# Antibody mutations against a Bacteriovorax response regulatory domain

The target is a response regulatory domain-containing protein from an unclassified Bacteriovorax.

Target sequence: MTGKYKFLLVDDEPDIREIYEIFLSNILGKDFKFHFFLNGEECMKFMQNNCTPEDKVFVITDINMPVMDGFTLLKNLKESFQKVEVALCSAYDTNDYKCKGRDLGAIEFLPKPVDFERVASMIEERISS

Starting antibody Fv, numbered sequentially along each chain: VH: EVQLQESGPSLVKPSQTLSLTCSVTGDSITGADWSWIRKFPGNKLEYMGYIDSEGSTYYHPSLKSRISITRDTSKNQHYLQLSSVTTEDTATYYCANLELDYWGEGTLVTVSA VL: DIVLTQSPATLSVTPGDSVSLSCRASQSVYYSLHWYQQKSHESPRLLIKYMLLLASGIPSRFSGSGSGTDFTLSINSVETEDFGMYFCQQGNSKQTTFGGGTKLEIK

In silico complex, binder last:
Amino acid sequence: MTGKYKFLLVDDEPDIREIYEIFLSNILGKDFKFHFFLNGEECMKFMQNNCTPEDKVFVITDINMPVMDGFTLLKNLKESFQKVEVALCSAYDTNDYKCKGRDLGAIEFLPKPVDFERVASMIEERISS
Amino acid sequence: EVQLQESGPSLVKPSQTLSLTCSVTGDSITGADWSWIRKFPGNKLEYMGYIDSEGSTYYHPSLKSRISITRDTSKNQHYLQLSSVTTEDTATYYCANLELDYWGEGTLVTVSA
Amino acid sequence: DIVLTQSPATLSVTPGDSVSLSCRASQSVYYSLHWYQQKSHESPRLLIKYMLLLASGIPSRFSGSGSGTDFTLSINSVETEDFGMYFCQQGNSKQTTFGGGTKLEIK
């Protein structure tokens, strides 16, 4: 929205949406809102239809997803939306993934299972700014 | 509805290779990841490994030298081979999806001379 | 390996009792803890996903709770069909481990 941070979460597992809702509402309050997408393509469509390159958007995306994986999503987001910030999330904790993500412009790498205190802290920093 | 069924011999001699087949119906094996689990006498469950949709495998470190998980996409089947078995490999063997929410019926394999 | 310790090993109850089964992890598994039921001569049946989420078709008398290393499966008003083994399971495909189980039996 106008001047507000948008928070986008991308993971191909539907149960993860409910887990994010439960844990983030407990930490950040019931009024906290985010958008959830099952793959990178749906996330990109949302960005293209609802956002400008000047909008403040924070994306947390799984890497291994069908249709459009997290690395491809990261690359496409940085090409079209220069202010977007992307954190990558993966059950596969390898230095190769961390290095590739950094080279593509990811601001953070979050191993699964997700530390929701860490995620909530990253969100609070952006809401306060 | 996805269904899984294990098949193979119920008796294997020590030092031989245990070979089991998991037949999948209701979905293609190339669209998902598939696991093998075994349950020992005394109710201990052990995760053995998986094969992913790309054909790559993960094996439990304690089994790594003896285990092989493979697949035949044309038959919609995946396979477990466990070499050099001993009586300690006597267990009920299950196939399941990676998330462990669909399980086969299980097949008891006894290793005995 | 992450060790899951379930207690008690055996729990004897009368139908209608409410019970709690414990699973403790040797290190934090966050929310990545799942519960299964296994009756004699049956395959394991998923009850609770991600410590909290009731699996499809599971009666609402089952619930899960916990935090990081300490997890509880609760059964409100045990029914005769509930007797059997209960296992916790942690992690994703890379480091999946199971607890030793709790046998729920009729008193």

All structures and outcomes here are a model's predictions, untested by experiment.

## The light-chain loops and their heavy-chain neighbor

Problem: What does light-chain V29L+L52M, in CDR-L1 and CDR-L2, do?

Solution: The calculation strongly disfavors it, so the parent sequence stays. Light-chain L52 originally rests on target I22 and F23, while light-chain V29 grazes target P113. The mutant cannot be placed reliably, leaving no contacts to explain the loss.

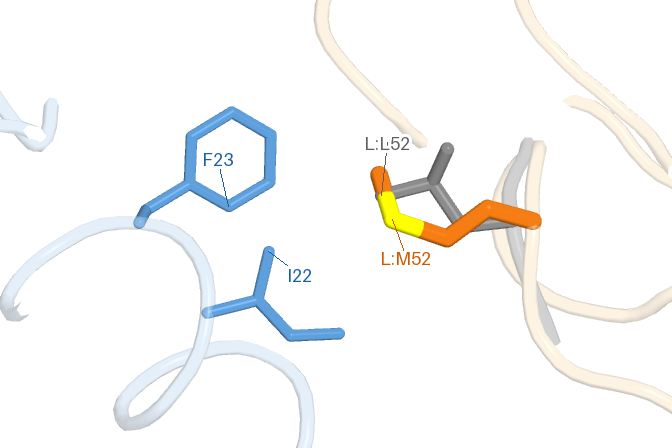
Light-chain L52M beside target I22 and F23, with the old side chain gray, the new one orange and target residues blue. Each close-up shows one of several predicted models, with close polar atoms joined by dashes; the discussion ignores those that don't recur across predictions.

Problem: How does heavy-chain Y50F, in CDR-H2, fare with light-chain L52N?

Solution: This step ranks far worse and is dropped. Heavy-chain Y50 only brushes target Y92 beforehand, and the mutant's binding mode is uncertain. Polar asparagine may suit the target's nonpolar I22 and F23 poorly, but either mutation could be responsible.

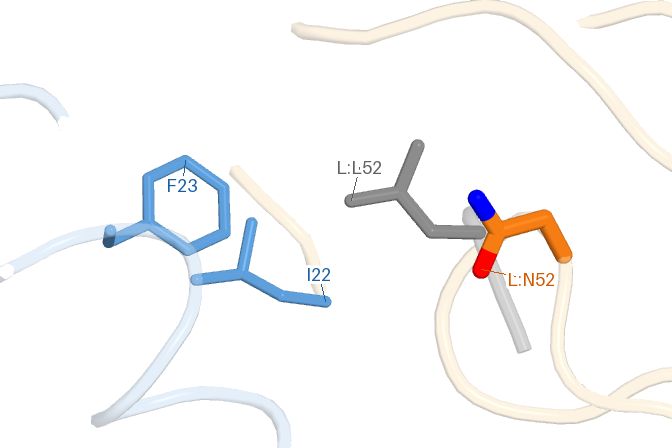
Light-chain L52N beside target I22 and F23.

Problem: What follows from light-chain Y30L+S93V, in CDR-L1 and CDR-L3?

Solution: Predicted binding is improved, and both mutations join the parent sequence. Leucine keeps the tyrosine's contacts with target P113 and D115. Valine settles against target A91 and Y92, where serine has no lasting contact. This added nonpolar packing plausibly outweighs light-chain M51 leaving target F23.

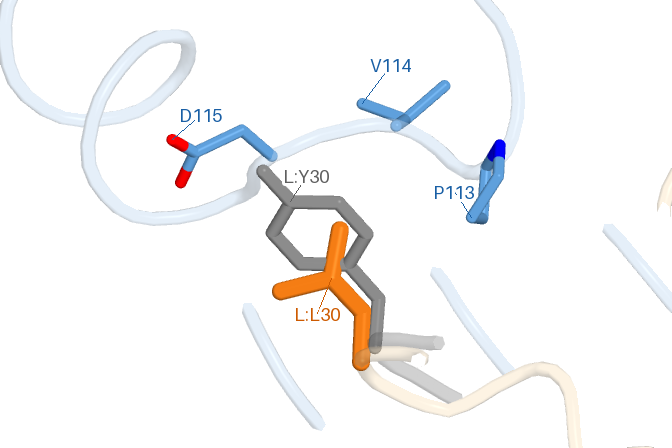
Light-chain Y30L beside target P113, V114 and D115.

## The heavy-chain loops around target Y92

Problem: What happens with heavy-chain D33E+S53Y+E99H, one mutation in each CDR?

Solution: The trio ranks better and is carried forward. Unlike serine, the large tyrosine reaches target N64, M65 and P66, and hydrogen-bonds to the M65 backbone. Histidine gains contact with target E13 and removes a negative charge near that acidic residue. These gains probably offset two costs: heavy-chain E33 approaches the similarly charged target D12, and light-chain Y31 loses its packing against target V114.

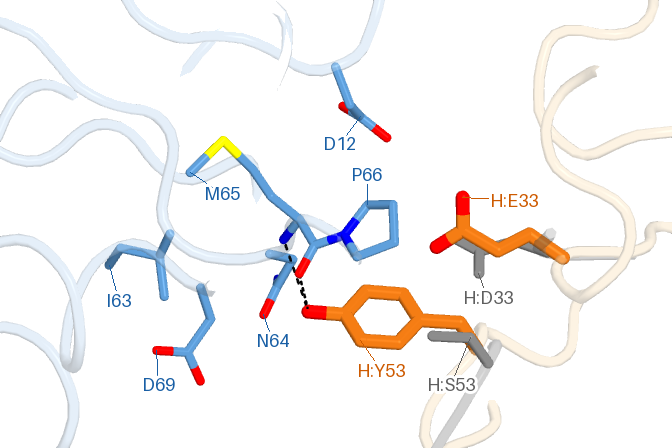
Heavy-chain D33E+S53Y near target D12, N64, M65 and P66, with the old binder laid onto the new pose.

Problem: How does heavy-chain Y50V+D52S, in CDR-H2, compare?

Solution: It scores above the parent sequence and replaces it. Valine gives up the tyrosine's hydrogen bond to target Y92 but still lies against it, and serine skims target N64 and Y92. Heavy-chain E33 now hydrogen-bonds to target Y92, and heavy-chain E54 to target N64 and Y97, although light-chain L52 leaves target I22 and F23. The smaller side chains may give their neighbors room to form these bonds.

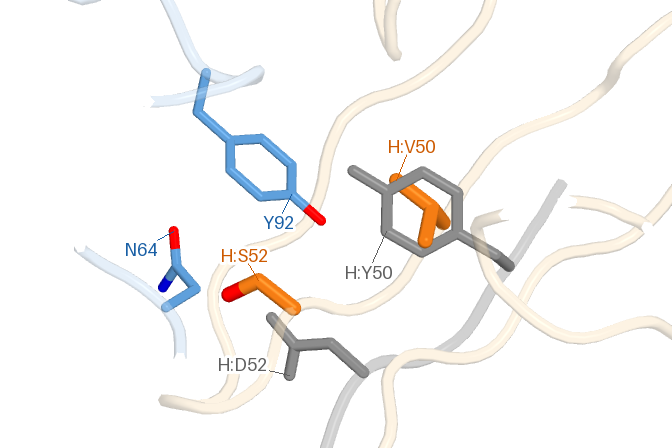
Heavy-chain Y50V+D52S beside target N64 and Y92.

Problem: What comes of heavy-chain Y58R in CDR-H2 with light-chain L53Y in CDR-L2?

Solution: The pair is expected to reduce affinity sharply and is discarded. Arginine stays against target Y92 and adds a hydrogen bond to the target's A91 backbone. The light-chain tyrosine retains target E18 and I19 but loses D15. Elsewhere, contacts with target D69 and D93 appear, while some with P66, N64 and A91 vanish. The substitutions may shift the overall fit in a way that new hydrogen bonds cannot repay.

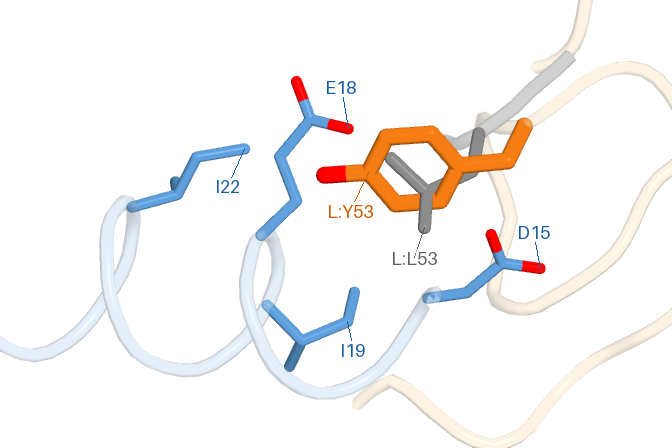
Light-chain L53Y beside target D15, E18, I19 and I22.

## CDR-L1 and the target loop around P113

Problem: What is the effect of heavy-chain A32G with light-chain S32A, each in its chain's first CDR?

Solution: This step is favored by the calculation, and both mutations are kept. Heavy-chain position 32 makes no sustained contact before or after, and light-chain alanine meets target P113 just as serine does. Shedding a hydroxyl beside the nonpolar proline may help, but the contacts do not explain the gain.

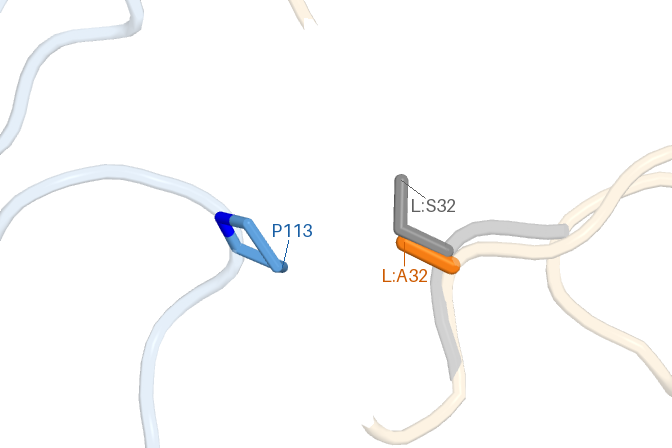
Light-chain S32A beside target P113.

Problem: Where does heavy-chain E54L+Y58L, in CDR-H2, rank when combined with light-chain Y31P in CDR-L1?

Solution: It ranks far worse, and the parent sequence stands. Light-chain Y31 spans target I19, F23, P113, V114 and F116 and hydrogen-bonds to the V114 backbone, whereas proline retains only F23 and F116. Light-chain L30 also loses target P113 and D115, suggesting a distorted loop, and light-chain K49 loses its salt bridge to target E13. The heavy-chain leucines touch target Y97 and Y92, but the glutamate's hydrogen bonds are gone.

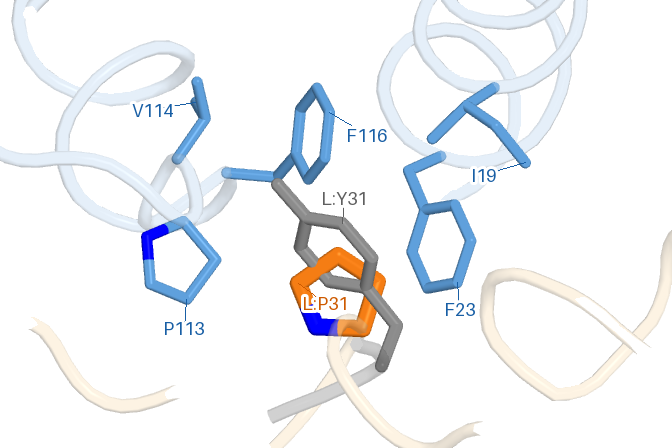
Light-chain Y31P among target I19, F23, P113, V114 and F116.

## CDR-L2 and the target helix around I19

Problem: What does heavy-chain L98S, in CDR-H3, do alongside light-chain L52I?

Solution: Predicted binding is essentially unchanged, and neither mutation is adopted. Serine gives up only a glancing contact with target Y92. Isoleucine leans on target I22 instead of F23, apparently an even exchange of nonpolar contacts.

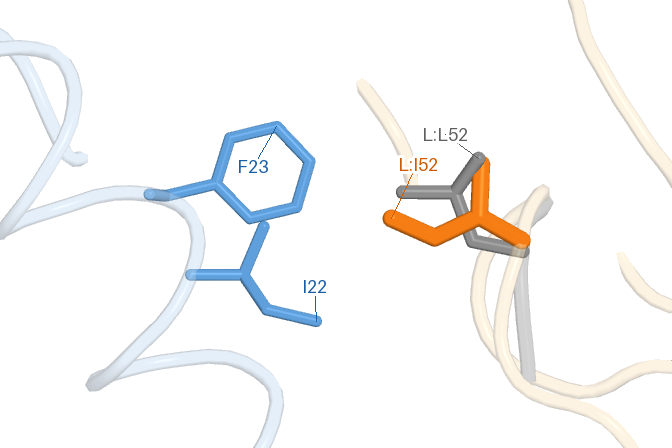
Light-chain L52I beside target I22 and F23.

Problem: How does light-chain Y50R+L53I, in CDR-L2, fare?

Solution: It scores far below the parent sequence and is set aside. Arginine replaces the tyrosine's hydrogen bond and packing at target E13 with a salt bridge, and keeps I16 and I19. Isoleucine holds target E18 and I19 but loses D15. Charge pairing may be a poor substitute for the ring's fit, or isoleucine's branching may suit the helix less well.

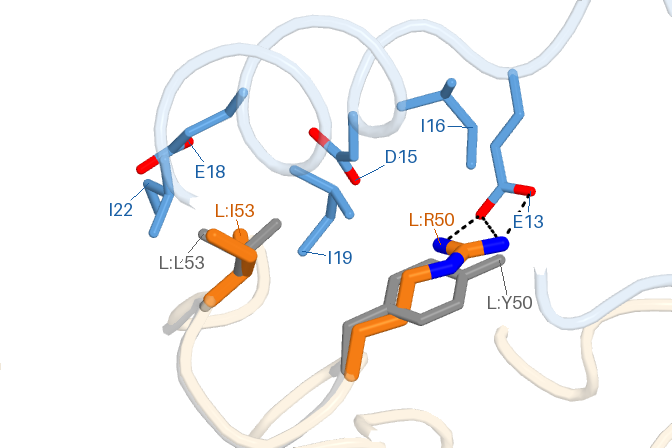
Light-chain Y50R+L53I beside target E13, D15, I16, E18 and I19.

## CDR-H2 and light-chain position 30

Problem: What results from heavy-chain E54D with light-chain L30Q+V93A?

Solution: The calculation shows no clear preference, so the parent sequence remains. The shorter aspartate loses the hydrogen bonds to target N64 and Y97, while heavy-chain S52 gains one to N64. Glutamine trades packing against target P113 and D115 for a hydrogen bond to the P113 backbone, and alanine keeps target Y92 but loses A91. The gains and losses appear to balance.

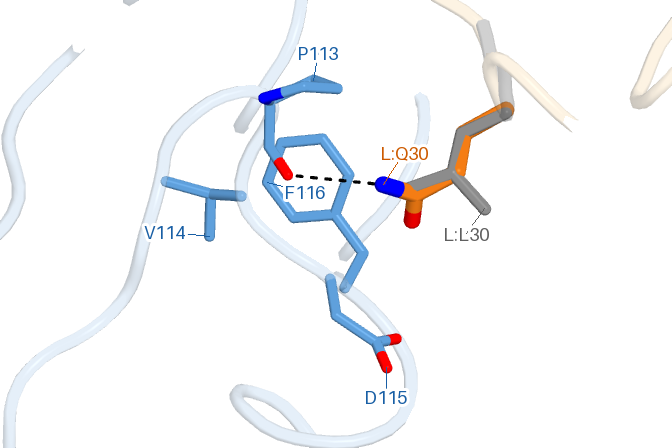
Light-chain L30Q beside target P113, V114, D115 and F116.

Problem: What about the reversion heavy-chain V50Y, together with light-chain L30I?

Solution: Predicted binding is greatly reduced, and the step is rejected. Tyrosine regains its hydrogen bond to target Y92, but heavy-chain E33 loses hold of that residue and heavy-chain E54 loses its bond to target N64. This fits the idea that the ring crowds its neighbors. Isoleucine only skims target P113, V114 and D115, so looser light-chain packing may also contribute.

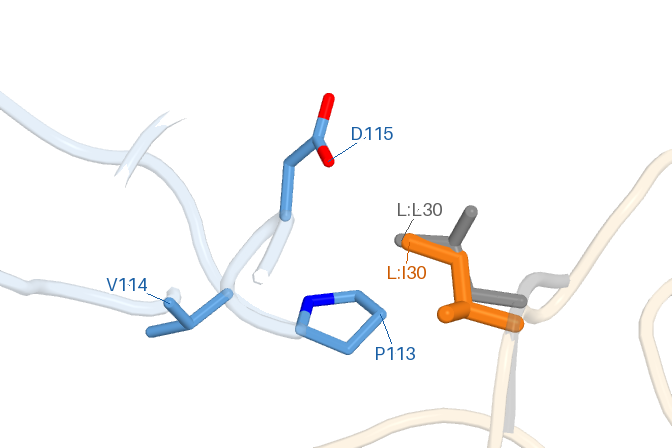
Light-chain L30I beside target P113, V114 and D115.

## The acidic patch at target D12 and E13

Problem: How does heavy-chain E33R, in CDR-H1, perform with light-chain Y50F?

Solution: The pair is heavily disfavored by the calculation and is not kept. Arginine forms a salt bridge with target D12 but abandons Y92. Phenylalanine, lacking the hydroxyl, loses target E13 while keeping I16 and I19. Heavy-chain E54 also loses its hydrogen bonds, and light-chain L30 leaves target D115. The salt bridge seems too little to cover these losses.

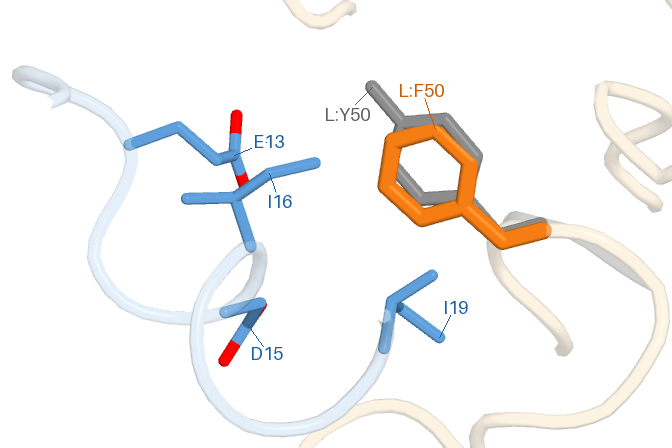
Light-chain Y50F beside target E13, D15, I16 and I19.

Problem: What happens with heavy-chain Y53S and light-chain Y50S+L52K, all in the second CDRs?

Solution: A large drop in affinity is expected, so the parent sequence is retained. The heavy-chain serine merely brushes target N64, losing M65, P66 and a hydrogen bond to D12. The light-chain serine keeps target I19 but loses E13 and I16, and lysine lies against target I22 instead of F23. Removing both rings probably leaves gaps on both sides of the interface.

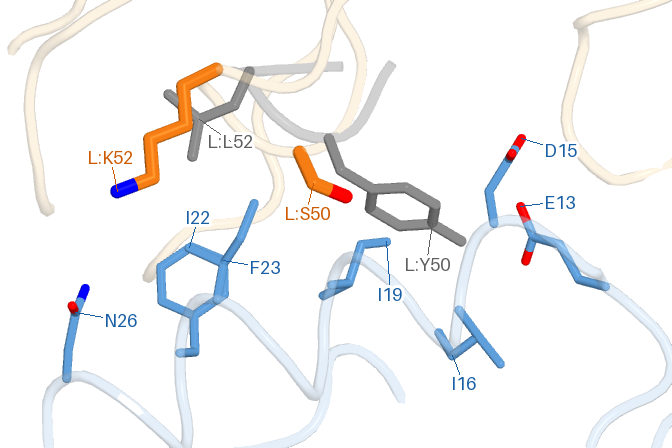
Light-chain Y50S+L52K beside target E13, I16, I19, I22 and F23.

## The whole interface

The best design carries heavy-chain A32G+D33E+Y50V+D52S+S53Y+E99H and light-chain Y30L+S32A+S93V. It ranks far better than the start, and its interface is modelled with confidence.

Final sequence: VH: EVQLQESGPSLVKPSQTLSLTCSVTGDSITGGEWSWIRKFPGNKLEYMGVISYEGSTYYHPSLKSRISITRDTSKNQHYLQLSSVTTEDTATYYCANLHLDYWGEGTLVTVSA VL: DIVLTQSPATLSVTPGDSVSLSCRASQSVLYALHWYQQKSHESPRLLIKYMLLLASGIPSRFSGSGSGTDFTLSINSVETEDFGMYFCQQGNVKQTTFGGGTKLEIK

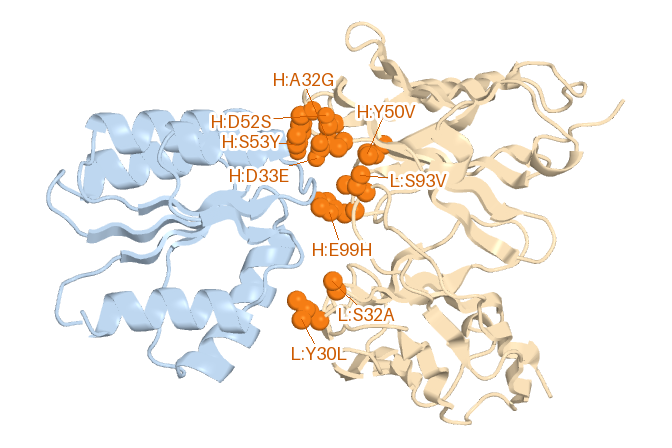
The final complex, with the target pale blue, the binder pale orange and side chains that differ from the start as orange spheres.

The predictions favor tyrosines that combine broad packing with a hydrogen bond: light-chain Y31 between the target's helix and its P113 loop, light-chain Y50 at target E13, and heavy-chain Y53 at target D12 and N64 to P66. Because every step combines mutations, each residue's role is an inference.

Around these rings, the model prefers modest nonpolar side chains: light-chain L30 and A32 at target P113, light-chain V93 at target A91 and Y92, and light-chain L53 along the helix, with leucine or isoleucine at light-chain 52. At target Y92, it favors heavy-chain E33 and Y58 beside a small heavy-chain V50. The target's acidic E13 and D15 pair with the light-chain framework residue K49, and heavy-chain H99 also meets target E13. Heavy-chain 54 and light-chain 30 and 93 tolerate some change.

The predictions argue against shrinking the three tyrosines, removing the hydroxyl of light-chain Y50, or restoring bulk at heavy-chain 50. They also discourage giving up a well-fitted side chain for arginine, even where it gains a salt bridge to the acidic patch.